Scientist: The target is a WXG100 family type VII secretion target from Ornithinimicrobiaceae: MPEDVANPRKAELRRLVERAETIEQELDDVLRPARDALAAGAWVSSAARPFEEGLQEARRDLLRGAEATTTALRAEWSTTPARIPAGEPR

The starting antibody Fv, numbered sequentially along each chain, is: VH: QVQLVQSGAEVKKPGASVKVSCKASGYTFTRYYIHWVRQAPGQGLEWMGYIYPGSGDTKYNEKFRGKATMTSDTSASTAYMELSSLRSDDTAVYYCARPNGPSSGFAYWGQGTTVTVSS VL: DIVMTQSPSTLSASVGDRVTITCKASQDIFDFLAWYQQKPGKAPKLLISDADTLESGVPSRFSGSGSGTEFTLTISSLQPDDFATYFCQQYWDFPYTFGQGTKLEIK

Structure prediction before any mutation:
Amino acid sequence: MPEDVANPRKAELRRLVERAETIEQELDDVLRPARDALAAGAWVSSAARPFEEGLQEARRDLLRGAEATTTALRAEWSTTPARIPAGEPR
Amino acid sequence: QVQLVQSGAEVKKPGASVKVSCKASGYTFTRYYIHWVRQAPGQGLEWMGYIYPGSGDTKYNEKFRGKATMTSDTSASTAYMELSSLRSDDTAVYYCARPNGPSSGFAYWGQGTTVTVSS
Amino acid sequence: DIVMTQSPSTLSASVGDRVTITCKASQDIFDFLAWYQQKPGKAPKLLISDADTLESGVPSRFSGSGSGTEFTLTISSLQPDDFATYFCQQYWDFPYTFGQGTKLEIK
Repeated sequence: MPEDVANPRKAELRRLVERAETIEQELDDVLRPARDALAAGAWVSSAARPFEEGLQEARRDLLRGAEATTTALRAEWSTTPARIPAGEPR
Repeated sequence: QVQLVQSGAEVKKPGASVKVSCKASGYTFTRYYIHWVRQAPGQGLEWMGYIYPGSGDTKYNEKFRGKATMTSDTSASTAYMELSSLRSDDTAVYYCARPNGPSSGFAYWGQGTTVTVSS
Repeated sequence: DIVMTQSPSTLSASVGDRVTITCKASQDIFDFLAWYQQKPGKAPKLLISDADTLESGVPSRFSGSGSGTEFTLTISSLQPDDFATYFCQQYWDFPYTFGQGTKLEIK
């Protein structure tokens, strides 16, 4: 019987998932102070409301994209086998 | 900051069930796995499984399939583990734990919930 | 299942000693290994992740090394607070598994 070995592709995917999760968190941290300042009513002009709404939508779009990337990588990592037959091509 | 607070100790008779809770705070509950680990008296640590609260996905150590049921309530930021058909060898401390990624060491632990099963 | 075997099971040492605990995996786990410290009545505390990465707040006298199947935890100058039980854990493949533990005692 061929002997299984640890799958280096799964190790690479784990590192990519960790990097993607870090980027997602850093993006959320950068965008949150602006969201909170606008939401807290520090911006009391009615002329500023369309600007605030545009910023909140841009923030949500960026976070949605980052989350989609992390989700896709996590799914690929999850379905990648931890062990493969020795000498099997990738 | 990140904190996992578990429900209190339980004393049960054989055949009963118990539901242990793990309330999370200080982070986005739906973005991190919650693992469950048991430690029987005088013994080592044993991984029981996980839940990913963002999707409800679970994975069980086959040793505990049918014994443990892992769930979560995202509105309460709380994970649960129910143990059914308790026997004396289910007596242990049960921990919830959170890693920082899908495959990493457990950086945060609950304080543990002691479940004692005796007749 | 991946079996994690620690040696020694019990280690007697004095304050100031350099101690080394070894963990062997039954198959290649790359660097997906953690070290924990546990004191009686307490939850485990993560010391080292990814075989050699010191966790935030953990004293620098702790270090980890190794990859593949053999790993070591080293305490360079043992302190009174370090007398505890130490576990290694692999998180490469399910089920995740722990070593049986190494009890570090005062000589």

Colleague: All structures and effects on binding here are computed predictions, presumably reasonable but not measured.

Scientist: Light F32 rests against target A11 and R14, and light W92 against target A6, N7, K10, A11 and A82. With light F32Y+W92P, would the complex be more or less stable?

Colleague: Much less stable, by prediction, with no dependable placement of the antibody. Proline probably cannot replace tryptophan's broad surface, though the added hydroxyl could also matter.

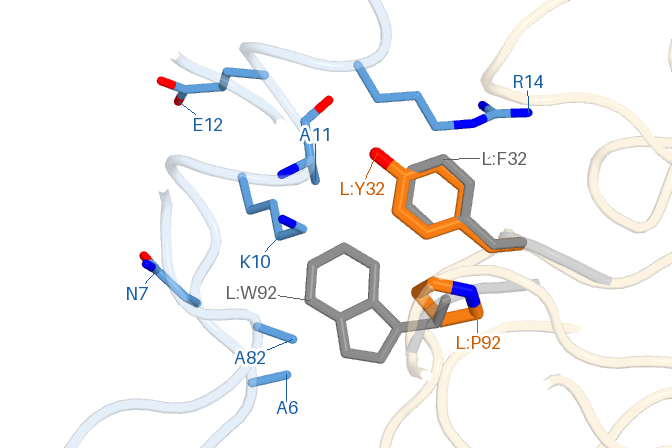
Light F32Y+W92P overlaid on the earlier pose, with old side chains gray, new ones orange, and target residues including K10, A11 and R14 blue. Dashes in these pictures mark polar contacts in a single prediction; the discussion ignores those that don't recur across predictions.

Scientist: Heavy Y52 lies against target R74 and hydrogen-bonds to it. Light D31 and F94 graze target R15 and W77, respectively. Does heavy Y52H + light D31N+F94Y leave binding intact?

Colleague: No, predicted binding is badly impaired, and the docking is uncertain. Histidine may be too short to engage R74 as tyrosine does.

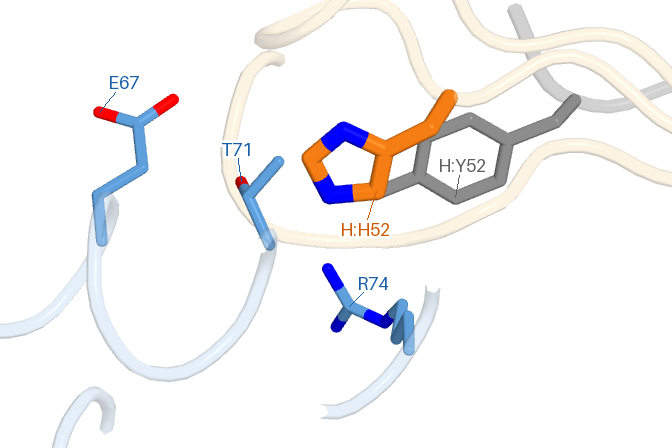
Heavy Y52H beside target E67, T71 and R74.

Scientist: Heavy Y32, heavy G101 and light Y91 only brush target Q25, E21 and R14, respectively. Sort heavy Y32L+G101F + light Y91H: stronger binder, weaker binder or no change?

Colleague: A stronger binder, as modelled, and it becomes the current lead. Heavy F101 lies across target E18 and E21, while heavy P102 gains contact with target R74 and a backbone hydrogen bond to target R14. Heavy L32 has no lasting contact, and light H91 still only brushes R14. The phenyl ring plausibly fills space beside the helix, but its effect isn't isolated.

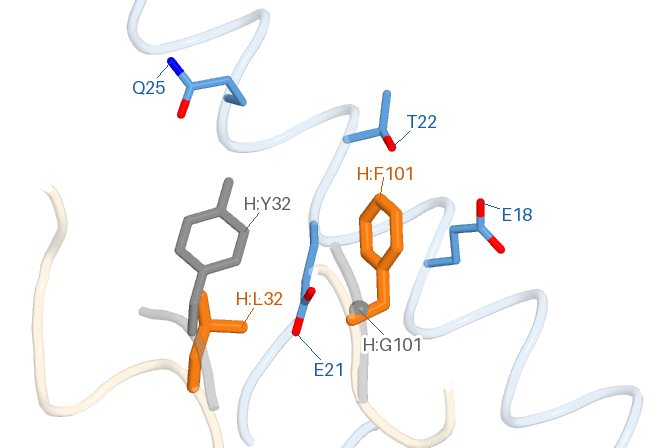
Heavy Y32L+G101F near target E18, E21 and Q25.

Scientist: Heavy P102 now bonds to target R14 and touches V17, R74 and W77. Light F30 covers target A6, N7, P8 and A11, and light D31 forms a salt bridge with target R15. Would heavy P102L + light F30Y+D31A make the complex more or less stable?

Colleague: Far less stable is the prediction, with no clear binding orientation. Alanine cannot keep the salt bridge, which may be part of the cost.

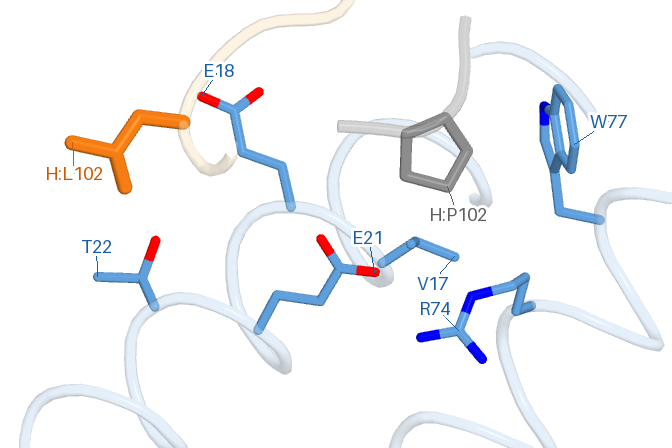
Heavy P102L overlaid on the earlier pose, near target V17, R74 and W77.

Scientist: Heavy L32 has no regular partner, light D31 pairs with target R15, and light F32 meets target A11, R14 and R15. Does binding survive heavy L32H + light D31W+F32W?

Colleague: No, it is expected to suffer greatly, and no reliable arrangement emerges. Adjacent tryptophans may crowd the helix while removing the charge that complements R15.

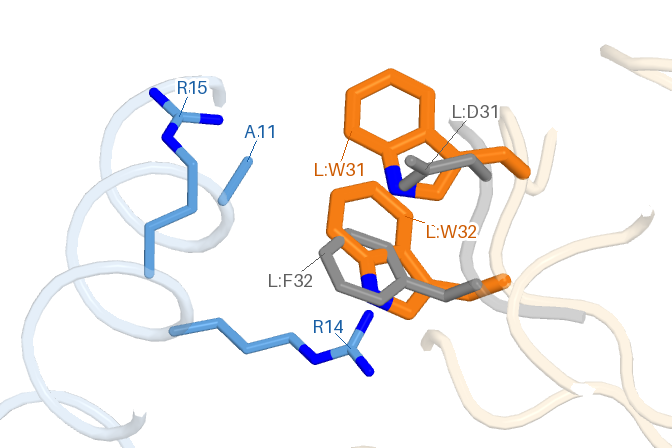
Light D31W+F32W beside target A11, R14 and R15.

Scientist: Light D50 bridges to target R14 but sits near the like-charged E18. Light D93 touches target A82. Is light D50Q+D93W stronger, weaker or unchanged?

Colleague: Much weaker in the prediction, with the docking unresolved. Losing the salt bridge may outweigh any relief from repulsion, or tryptophan may be too bulky near A82.

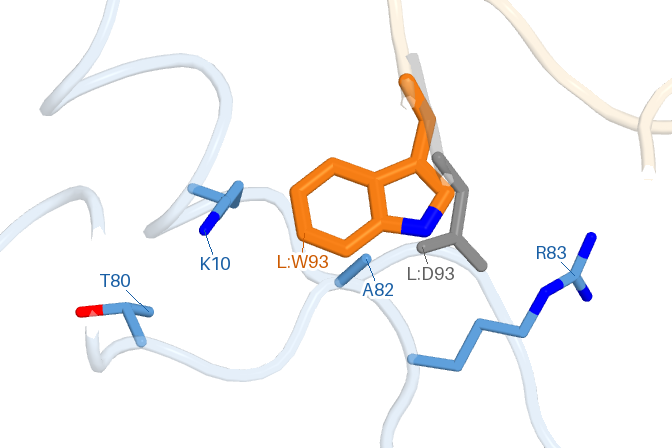
Light D93W near target K10, A82 and R83.

Scientist: Heavy T30 and A107 make no consistent contact, while heavy P102 engages target R14, V17, R74 and W77. Would heavy T30S+P102L+A107V raise or lower stability?

Colleague: It lowers predicted stability. Leucine keeps V17 and W77 but loses R74, and its backbone bonds to target E21 instead of R14. Heavy F101 gains target T22 and light F94 gains W77, while heavy S103 loses W77 and light W92 loses target A6. This suggests a less favorable seating, which any of the changes could cause.

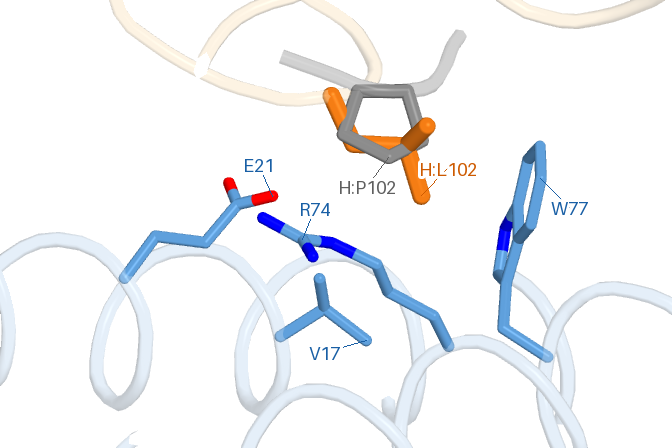
Heavy P102L among target V17, E21, R74 and W77.

Scientist: Heavy Y52 bonds to target R74, heavy F101 covers target E18 and E21, and heavy S104 skims target R14. Does heavy Y52D+F101Y+S104Y preserve binding?

Colleague: No, computed binding falls sharply, leaving no trustworthy contacts. Aspartate complements arginine's charge but may miss the ring's packing, and tyrosine at heavy 104 could crowd the loop.

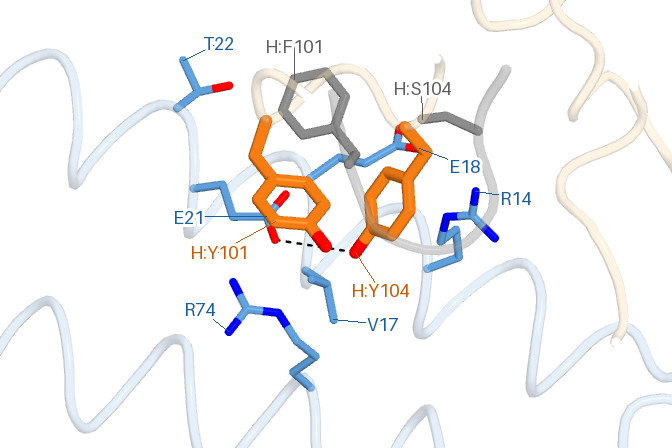
Heavy F101Y+S104Y near target R14, E18 and E21.

Scientist: Heavy L32Y+F101G reverts the uninvolved leucine and the ring on target E18 and E21. Which bin: stronger, weaker or no change?

Colleague: Weaker, by prediction. The restored tyrosine and glycine only graze target Q25 and E21, and heavy P102 loses its bond to target R14 and its contact with R74. So the heavy L32 and F101 pair appears to help the current lead, perhaps by positioning CDR-H3.

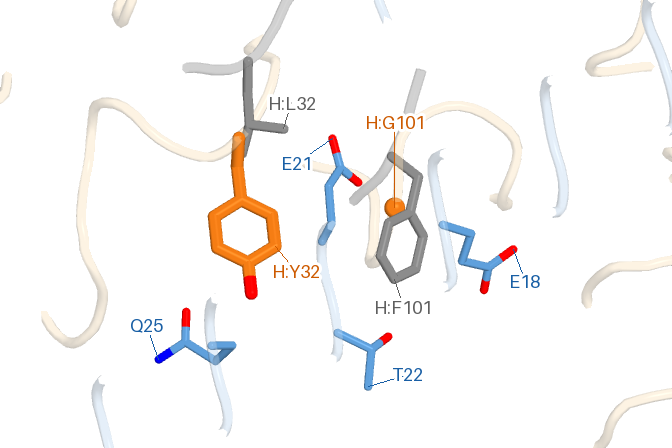
Heavy L32Y+F101G beside target E18, E21 and Q25.

Scientist: Heavy P102 sits against target V17, R74 and W77, light F32 against target A11, R14 and R15, and light D93 against target A82. Is the complex more or less stable with heavy P102L + light F32Y+D93E?

Colleague: Far less stable as modelled, with no settled orientation. The light changes look conservative, but both add length where room may be limited.

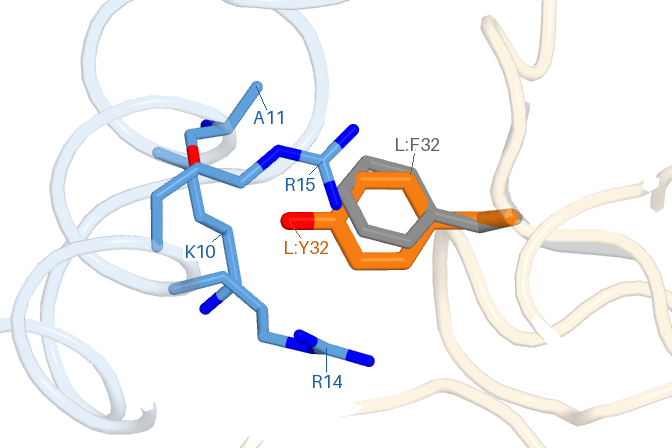
Light F32Y overlaid on the earlier pose, near target A11, R14 and R15.

Scientist: Heavy F101 meets target E18 and E21, light F30 covers the target's A6 to P8 stretch, and light D31 pairs with target R15. Does heavy F101Q + light F30Y+D31T leave binding intact?

Colleague: No, a severe loss is predicted, and the placement is unclear. Removing the aspartate's charge is again a plausible contributor.

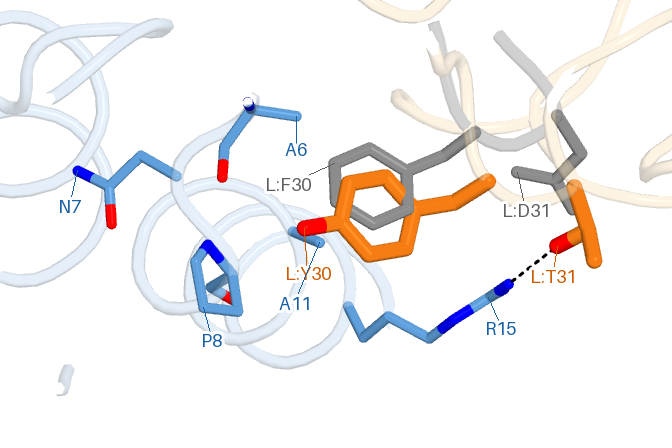
Light F30Y+D31T beside target A6, P8 and R15.

Scientist: Heavy Y52 bonds to target R74, light F32 lies on target A11, R14 and R15, and light D93 meets target A82. Where does heavy Y52F + light F32Y+D93R fall: stronger, weaker or unchanged?

Colleague: Much weaker, computationally, without a convincing docking. Phenylalanine lacks the hydrogen-bonding hydroxyl, and arginine might be repelled by target R83.

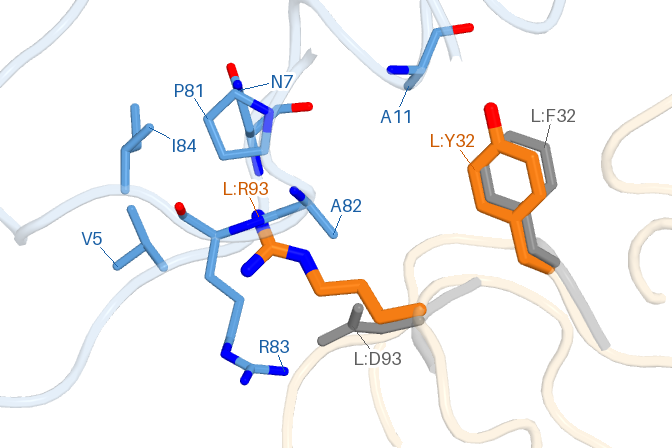
Light F32Y+D93R overlaid on the earlier pose, near target A11, A82 and R83.

Scientist: Heavy R31 forms a salt bridge with target E24, light F30 covers target A6 to P8, and light D93 touches target A82. Would heavy R31Y + light F30Y+D93S stabilize or destabilize the complex?

Colleague: It is predicted to destabilize it greatly, and the new contacts can't be read. A charge pair is removed, and a hydroxyl may suit the largely nonpolar patch around P8 poorly.

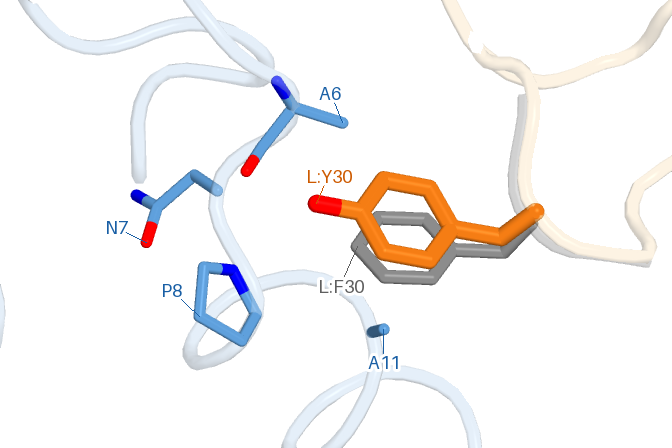
Light F30Y overlaid on the earlier pose, beside target A6, N7, P8 and A11.

Scientist: Heavy P99 has no persistent contact, heavy F101 covers target E18 and E21, and heavy P102 engages target R14, V17, R74 and W77. Does binding withstand heavy P99K+F101G+P102I?

Colleague: No, modelled binding is far poorer, with no secure placement. Removing both prolines while adding glycine may leave CDR-H3 too flexible.

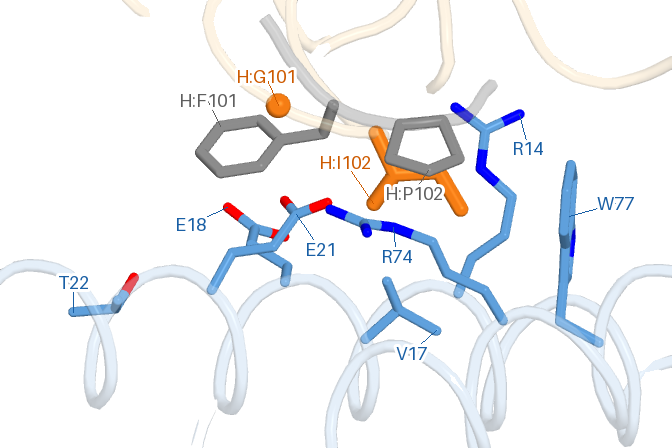
Heavy F101G+P102I near target V17, E21 and W77.

Scientist: Light F32 presses against target A11, R14 and R15, and light D93 against target A82. Does light F32Q+D93W give a stronger binder, a weaker one or no change?

Colleague: A far weaker one is expected, and where it would sit is unclear. Glutamine gives up the flat ring that probably suits the arginines, while tryptophan may crowd A82.

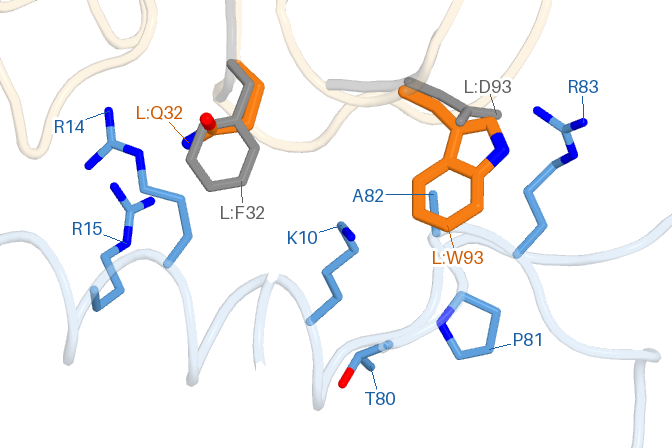
Light F32Q+D93W overlaid on the earlier pose, near target R14, R15 and A82.

Scientist: Heavy L32 lacks a partner, heavy F101 covers target E18 and E21, and heavy P102 engages target R14, V17, R74 and W77. With heavy L32Y+F101N+P102I, is the complex more or less stable?

Colleague: More stable, by prediction, so this variant becomes the current lead. Heavy Y32 settles against target Q25 and heavy N101 against target E18. Heavy I102 meets target E21 and W77, with a backbone bond to E21. Heavy T28 gains hydrogen bonds to target D28 and R32, and heavy R31 gains a backbone bond to Q25. Closer CDR-H1 engagement may outweigh the contacts lost by heavy S103, light W92 and light D93 with target W77, A6 and A82, respectively.

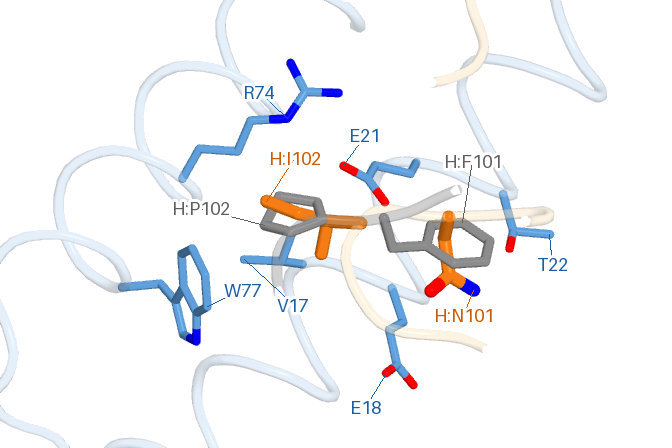
Heavy F101N+P102I near target E18, E21 and W77.

Scientist: Heavy Y32 now rests on target Q25, and heavy S104 skims target R14. Does heavy Y32F+S104G leave binding intact?

Colleague: No, predicted binding drops steeply. Phenylalanine still meets Q25, while glycine has no lasting contact. Light Y96 gains a hydrogen bond to R14, but heavy T28 loses its bond to target R32, and heavy R31 loses its backbone bond to Q25 and its packing with target D28. The missing hydroxyl or a looser CDR-H3 may unseat CDR-H1.

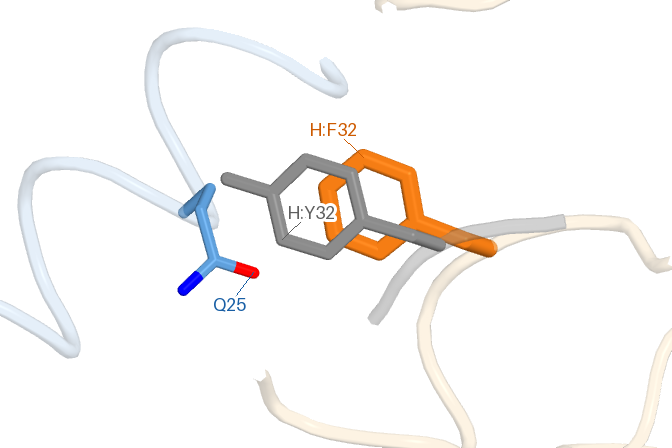
Heavy Y32F beside target Q25.

Scientist: Heavy P53 makes no regular contact, and light H91 has side-chain and backbone hydrogen bonds with target R14. Is heavy P53L + light H91Y stronger, weaker or unchanged?

Colleague: Stronger as modelled, making it the current lead. Leucine stays off the target, and tyrosine keeps only the backbone bond. Heavy I102 gains a backbone bond to R14, while heavy S103 trades its bonds to R14 for one to target R15 and contact with target E18. The changed residues' own contacts don't explain the gain; CDR-H3 may settle better.

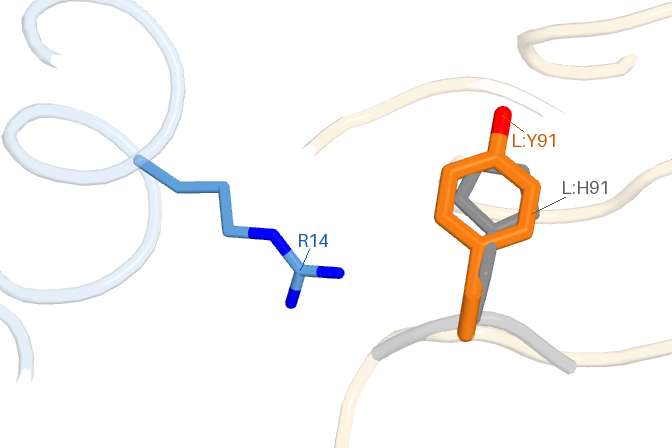
Light H91Y beside target R14.

Scientist: Which design is best overall?

Colleague: That last variant, predicted to bind far better than the start, with a confidently modelled interface. Heavy Y32 and light Y91 are restored, so it carries only heavy P53L+G101N+P102I: VH: QVQLVQSGAEVKKPGASVKVSCKASGYTFTRYYIHWVRQAPGQGLEWMGYIYLGSGDTKYNEKFRGKATMTSDTSASTAYMELSSLRSDDTAVYYCARPNNISSGFAYWGQGTTVTVSS VL: DIVMTQSPSTLSASVGDRVTITCKASQDIFDFLAWYQQKPGKAPKLLISDADTLESGVPSRFSGSGSGTEFTLTISSLQPDDFATYFCQQYWDFPYTFGQGTKLEIK

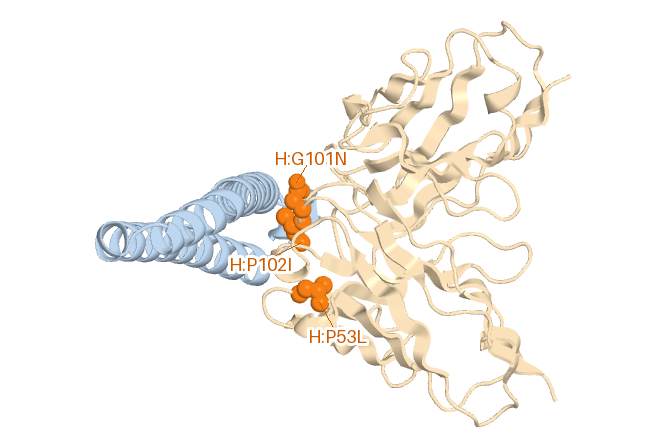
The final complex, with the target pale blue, the antibody pale orange and side chains that differ from the start as orange spheres.

Scientist: What does this target want from a binder?

Colleague: The predictions favor a compact nonpolar residue at heavy 102 against target V17 and W77, best as isoleucine beside heavy N101, which meets target E18 and E21. They favor tyrosines at heavy 32, 33 and 52 for target Q25, E21 and R74, and the aromatic surfaces of light F30, F32 and W92 along target A6 to R15. Charges are best kept complementary, with heavy R31 facing target E24, D28 and E67, and light D31 and D50 facing target R15.

They disfavor variants that remove those charges, alter the light aromatics even to tyrosine, or replace heavy Y52, heavy S104 or light D93. Those changes always come with others, so their individual costs remain uncertain.